The target is Ragulator complex protein LAMTOR5 from Oryzias, possibly one domain of it: MESTLEQHLDDTMKNPGVLGILCTDQQGHNLGCRGSLSDEHGGVVSVLAKQAAALTRDLTDTPTVCLESESGNILVRSHGTITVAVHKMHGEDNGTSWSCVVKK

The starting nanobody, numbered sequentially like the target, is: QVQLVESGGGSVQPGESLRLSCQASGRIFDFISMAWYRQAPGKQRELVARILSSGSISYGDSAWGRFTISRDNTRNTVYLQMTSLNVEDTAVYYCNGITLRGSDPFDFAEYWGRGTQVTVSS

A model of the two together, with the target as the first chain:
Amino acid sequence: MESTLEQHLDDTMKNPGVLGILCTDQQGHNLGCRGSLSDEHGGVVSVLAKQAAALTRDLTDTPTVCLESESGNILVRSHGTITVAVHKMHGEDNGTSWSCVVKK
Amino acid sequence: QVQLVESGGGSVQPGESLRLSCQASGRIFDFISMAWYRQAPGKQRELVARILSSGSISYGDSAWGRFTISRDNTRNTVYLQMTSLNVEDTAVYYCNGITLRGSDPFDFAEYWGRGTQVTVSS
Repeated sequence: MESTLEQHLDDTMKNPGVLGILCTDQQGHNLGCRGSLSDEHGGVVSVLAKQAAALTRDLTDTPTVCLESESGNILVRSHGTITVAVHKMHGEDNGTSWSCVVKK
Repeated sequence: QVQLVESGGGSVQPGESLRLSCQASGRIFDFISMAWYRQAPGKQRELVARILSSGSISYGDSAWGRFTISRDNTRNTVYLQMTSLNVEDTAVYYCNGITLRGSDPFDFAEYWGRGTQVTVSS
């Protein structure tokens, strides 16, 4: 019943501290979402990712944008034509490669 | 290991129709997204149509009511039916596929075909 993408969204929500996830394309079309992120965020998320890529001057080097706030962190990253946003609680590094941590 | 091969391109006159095909060497139902993009000379590559693993479809501005994306899982093939073609539709059309790469929500594999030329001229 559930598609591969829908199963992926559900699985991501099971990670500790994850409050929401949204997948969009480059035009901001909502490909799927769960939790605190919804259809209304699609356009903004896609534009944010596009502008971040332009800022780095390397269109092949995909930056990760981390928005820190009192309600947690929102991580935004593109891979090719897909952009993903994940909303996580503060302070919990669940041991994944997709954590907003400054590395030395 | 995954390959996408486009076919069905060619030269047509304005107003005519064309059907593009994209055959995947892997299982097409493993793709979370299959899409058609196009690139005209001197322009950026743009989305024409996308079909998700759920069956949900979205179209780019250029397709506006004239193009239909569909898929056939038994043939591992995605189609783009183009109607009412005009000169502005002249471009190389590319097949695109996206698969998941494990449990990381940010990690995908993206595949592109080599493209098929569509030329609309009077």

All structures and effects described here come from computation, and none was measured in an experiment.

What does Ile32Pro + Phe106Tyr do to the starting design, our first parent? It is predicted to weaken binding greatly. In the parent, Ile32 of CDR1 rests on the target's helical Thr4 and Leu5, while Phe106 of CDR3 lies against target Leu75, Arg77, Val84, Val86 and Trp98. The mutant has no reliable pose, so the two edits cannot be told apart.

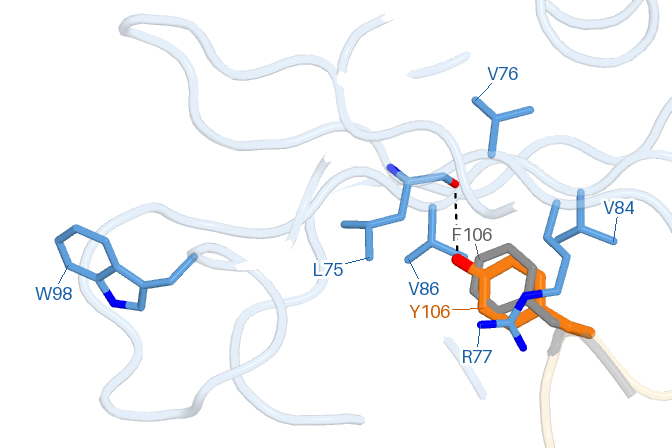
Phe106Tyr near target Leu75, Arg77, Val84, Val86 and Trp98, with the old side chain gray, the new one orange and the target blue. Each close-up shows one of several predicted models, with close polar atoms joined by dashes; the text counts only contacts that most of the models share.

How does Ile32Pro fare alone? Predicted binding is again much weaker, with no dependable pose. Proline shortens the side chain facing target Thr4 and Leu5 and restricts the backbone, which this parent's loops may not accommodate.

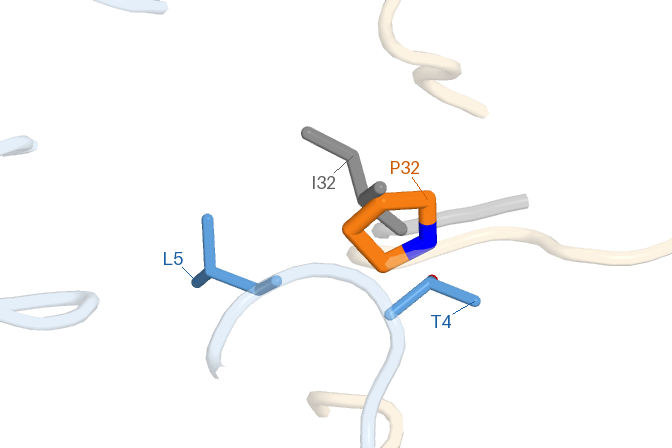
Ile32Pro beside target Thr4 and Leu5.

What about Gly102Leu + Asp104His, both in CDR3? The modelled interaction gets far weaker. Gly102 only grazed target His8, and Asp104 hydrogen-bonded to target Ser97. Added bulk or the loss of the acid could be responsible, but the mutant's placement is too uncertain to say.

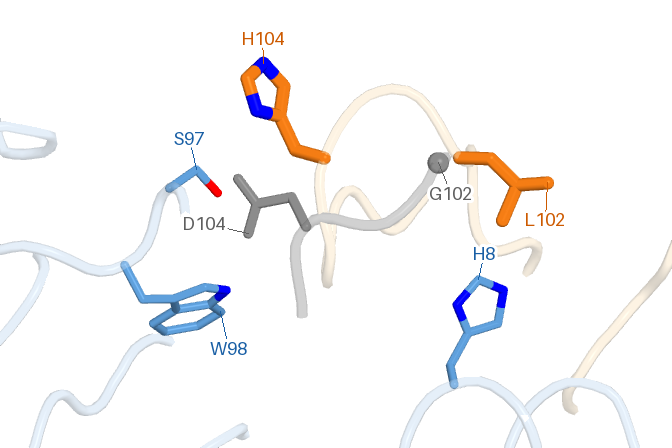
Gly102Leu + Asp104His near target His8, Ser97 and Trp98.

What happens with Glu110His, farther along CDR3? Predicted binding is weaker. Glu110 lay against the target's Gly80 and Thr81, hydrogen-bonding to both the backbone and side chain of Thr81. Histidine bonds to target His79 instead, as does binder Asp107, while binder Phe108 loses its backbone bond to His79. The new bonds apparently do not make up for the old ones.

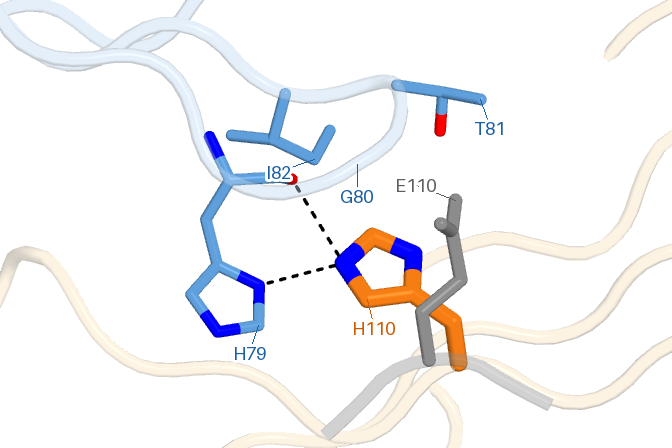
Glu110His beside target His79, Gly80, Thr81 and Ile82.

What follows from reversing a charge with Asp104Lys? The edit is predicted to weaken binding. Lysine gives up the bond to target Ser97 and merely brushes His8. The binder's loop gains some contacts with target His8 and His79, but its Pro105 leaves target Val86 and its Phe108 loses the backbone bond to His79. A short acid may seat this loop better.

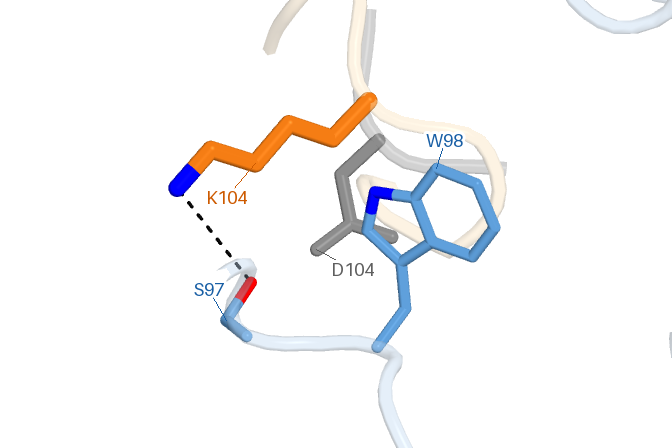
Asp104Lys near target Ser97 and Trp98.

How does CDR2 respond to Arg50Asn? The modelled interaction becomes much weaker. Arg50 formed a salt bridge with target Asp25, whereas the shorter, neutral asparagine makes no lasting contact. Binder Phe108 also loses its bond to target His79, suggesting that the charge pair helps position the whole nanobody.

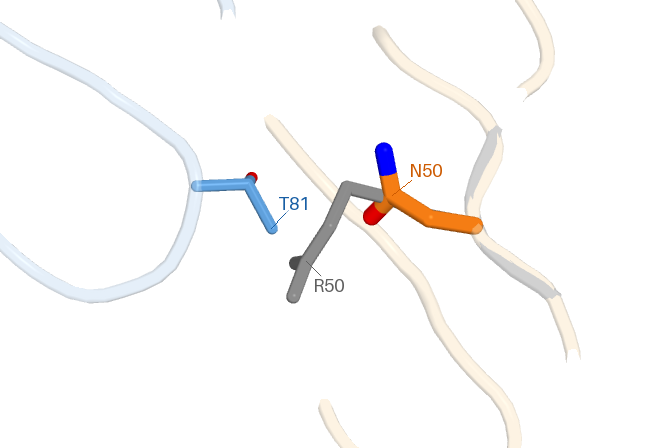
Arg50Asn with target Thr81 drawn, the old binder laid onto the new pose.

And Glu110Lys? Predicted binding is far weaker, and no trustworthy pose emerges. Glutamate can accept hydrogen bonds from target Thr81, but lysine's charged amine can only donate them, a plausible reason for the loss.

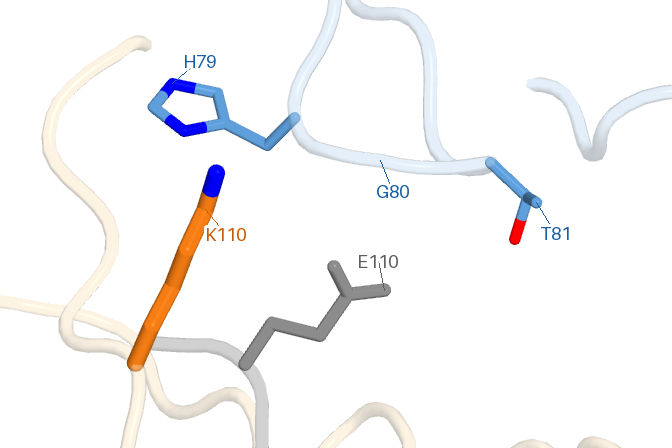
Glu110Lys near target His79, Gly80 and Thr81.

What comes of Ser58Asn + Ile98Val? The pair is predicted to strengthen binding, and this mutant becomes the parent. Asn58 in CDR2 touches target His29 as serine did, and the smaller Val98 in CDR3 keeps the hydrophobic contact with target Ile82. These unchanged partners do not explain the gain, and neither edit can be credited alone.

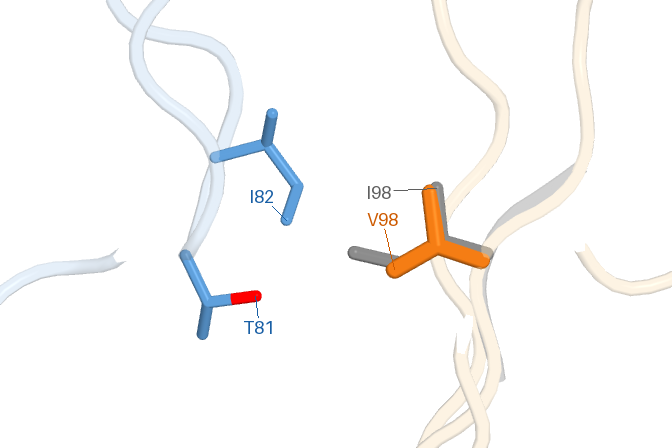
Ile98Val beside target Thr81 and Ile82.

What does Leu100Pro do in CDR3? The modelled interaction gets stronger, so the edit joins the parent. Proline keeps leucine's contacts with target Thr4 and His8. Elsewhere, binder Phe29 now touches target Met1 and forms a backbone hydrogen bond with Thr4, and binder Arg50 sits closer against target Asp25. The ring may hold CDR3 in a shape that suits the target's helix.

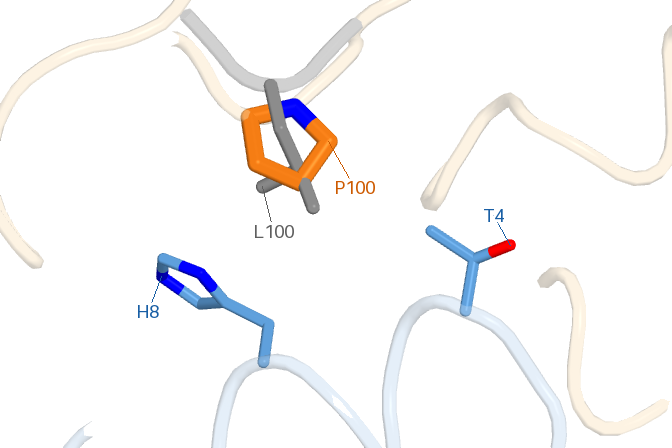
Leu100Pro against target Thr4 and His8.

Where does Met34Val + Phe106Tyr lead? Predicted binding is weaker. Binder position 34, in CDR1, makes no stable target contact with either side chain. Tyr106 adds a hydrogen bond to the backbone of target Leu75 but loses phenylalanine's contact with Trp98. Binder Phe29 and Tyr37 also part from target Met1 and Thr81, respectively. The hydroxyl may suit this largely hydrophobic patch poorly, though Val34 could contribute.

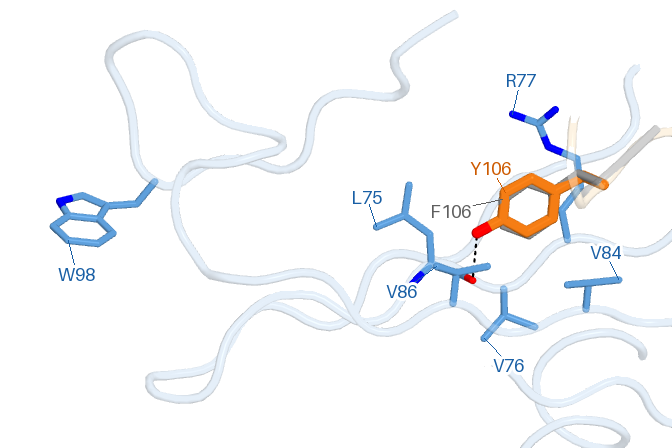
Phe106Tyr among target Leu75, Arg77, Val84, Val86 and Trp98.

How does Ile32Pro behave in the current parent? Predicted binding is essentially unchanged, and the edit is not kept. Isoleucine touched target Leu5, and proline touches both Thr4 and Leu5. Binder Pro100 and Phe108 also reach Leu5, perhaps offsetting the loss of binder Phe29's contacts and of binder Ser53's hydrogen bond to the Leu5 backbone. The same edit was very costly in the starting design, so its effect depends on the rest of the binder.

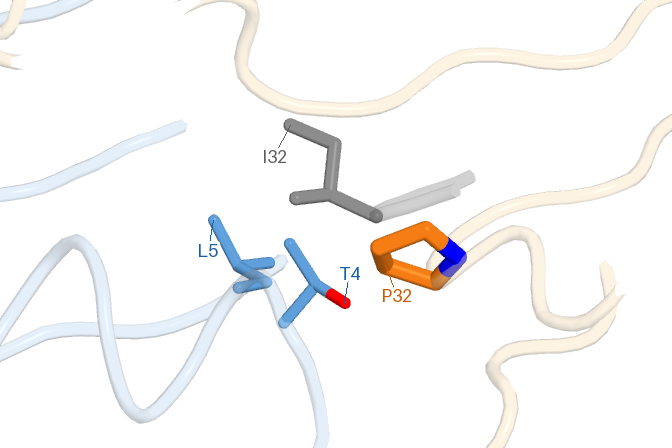
Ile32Pro beside target Thr4 and Leu5.

What about Gly102Ser + Phe106Tyr? Together they are predicted to weaken binding. Ser102, like the glycine, has no persistent target contact. Tyr106 again gains the bond to target Leu75 and loses Trp98. The repeated pattern casts suspicion on tyrosine, although it is never tested alone.

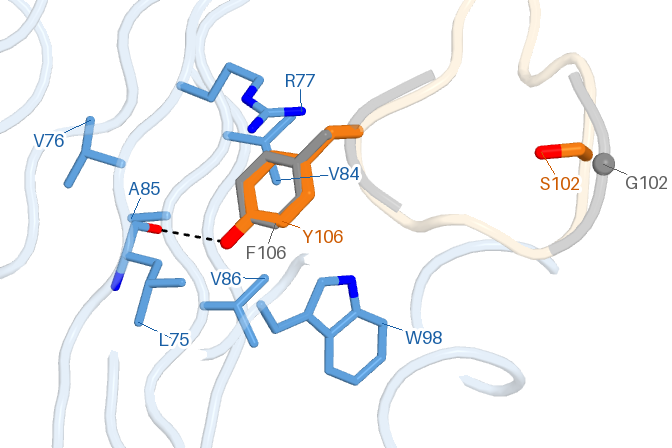
Gly102Ser + Phe106Tyr, with target Leu75, Arg77, Val84, Val86 and Trp98.

What is the effect of Ser53Phe + Ser54Ala in CDR2? The modelled interaction gets weaker. Ser53 hydrogen-bonded to the backbone of target Leu5, while phenylalanine leans on Ser3 instead. Ala54 drops serine's faint contacts with target Ser3 and Glu6, and binder Phe29 and Phe108 lose touch with target Met1 and His8, respectively. Small polar residues may fit better at the start of this helix.

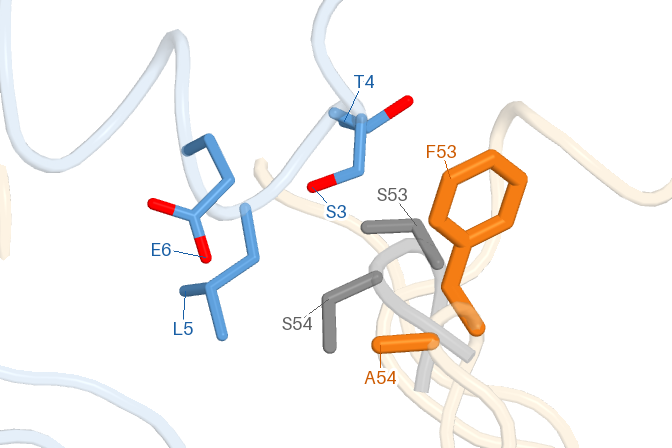
Ser53Phe + Ser54Ala near target Ser3, Thr4, Leu5 and Glu6.

How does Leu52Ile + Asn96Asp compare? Predicted binding stays about level, and the parent stands. In CDR2, Ile52 keeps leucine's contact with target Leu31 but not with Leu5, and binder Arg50 no longer presses against target Asp25. Binder position 96 only skims target Thr81, whether amide or acid. These details appear to matter little, unless the edits offset each other.

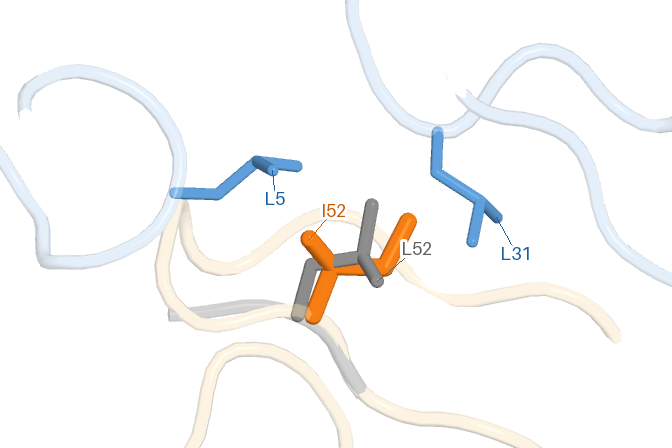
Leu52Ile between target Leu5 and Leu31.

What does Ile32Pro + Gly102Ser give? Predicted binding is stronger, and both edits are carried forward. Pro32 keeps isoleucine's contact with target Leu5, and Ser102 lightly touches target His8, where glycine had no regular contact. As with proline alone, binder Pro100 and Phe108 gain Leu5, while Phe29 and Ser53 lose their contacts. Since Ile32Pro alone was neutral in this parent, serine seems to make the difference, at least alongside Pro32. Its slight contact hardly explains why.

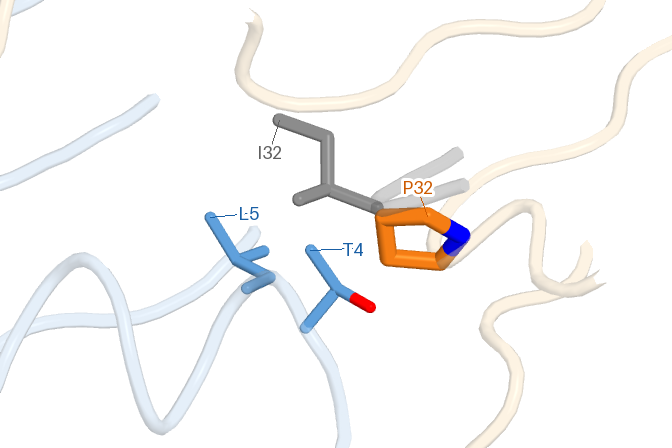
Ile32Pro next to target Thr4 and Leu5.

What happens with Pro32Thr + Glu110Ser? The pair is predicted to weaken binding. Thr32 loses proline's contact with target Leu5. Ser110 only brushes target His79, probably being too short to reproduce glutamate's bonds to Thr81. Binder Ile28 and Phe31 pick up contacts along target Glu2 to Thr4, apparently without compensating. Either edit could be responsible, though replacing Glu110 alone was also unfavorable both times.

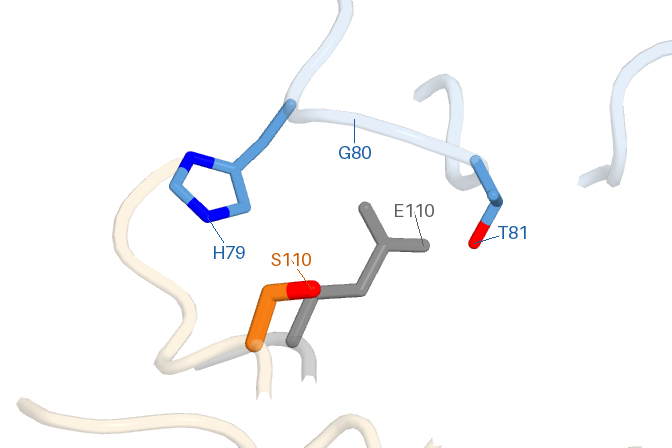
Glu110Ser near target His79, Gly80 and Thr81.

The best design overall carries Ile32Pro + Ser58Asn + Ile98Val + Leu100Pro + Gly102Ser. Its modelled interface is confident, and its predicted binding is much stronger than that of the starting nanobody.

Its sequence is: QVQLVESGGGSVQPGESLRLSCQASGRIFDFPSMAWYRQAPGKQRELVARILSSGSINYGDSAWGRFTISRDNTRNTVYLQMTSLNVEDTAVYYCNGVTPRSSDPFDFAEYWGRGTQVTVSS

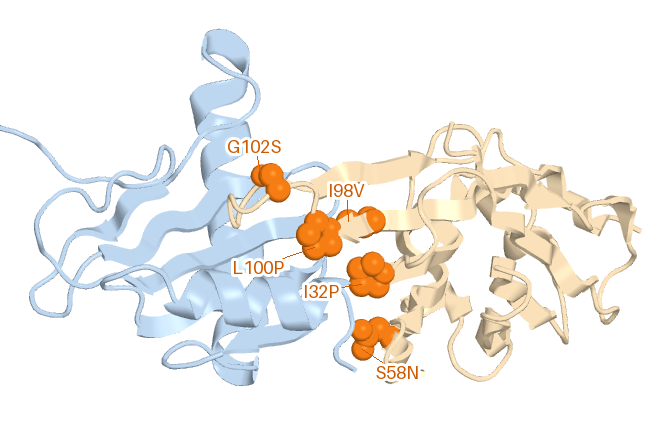
The whole final complex, with the target pale blue, the binder pale orange and the side chains that differ from the start as orange spheres.

So what does this target want from a binder? The predictions favor a hydrophobic CDR3 spread across its strands. Binder Phe106 covers target Leu75, Arg77, Val84, Val86 and Trp98, with Pro105 beside it on Thr12, Val86 and Trp98. Binder Phe108 meets target Leu5, His79, Ile82 and Val84, and binder Val98 adds to the cover on Ile82.

Around that core, the predictions favor Arg50 for its salt bridge to target Asp25, and Glu110 for its hydrogen bonds to target Thr81, which framework Tyr37 and Trp112 also touch. Aspartate is the preferred residue tried at binder position 104, where it finally rests against target Trp98. Facing the target's helix, compact residues do well: Pro100, and Pro32 together with Ser102 once the earlier edits are in place.

The predictions disfavor lysine at binder position 104 or 110, histidine at 110, and giving up the long, positive side chain at 50. Tyrosine at 106, leucine at 102, phenylalanine at 53 and serine at 110 also look unpromising, though each was seen only alongside another edit.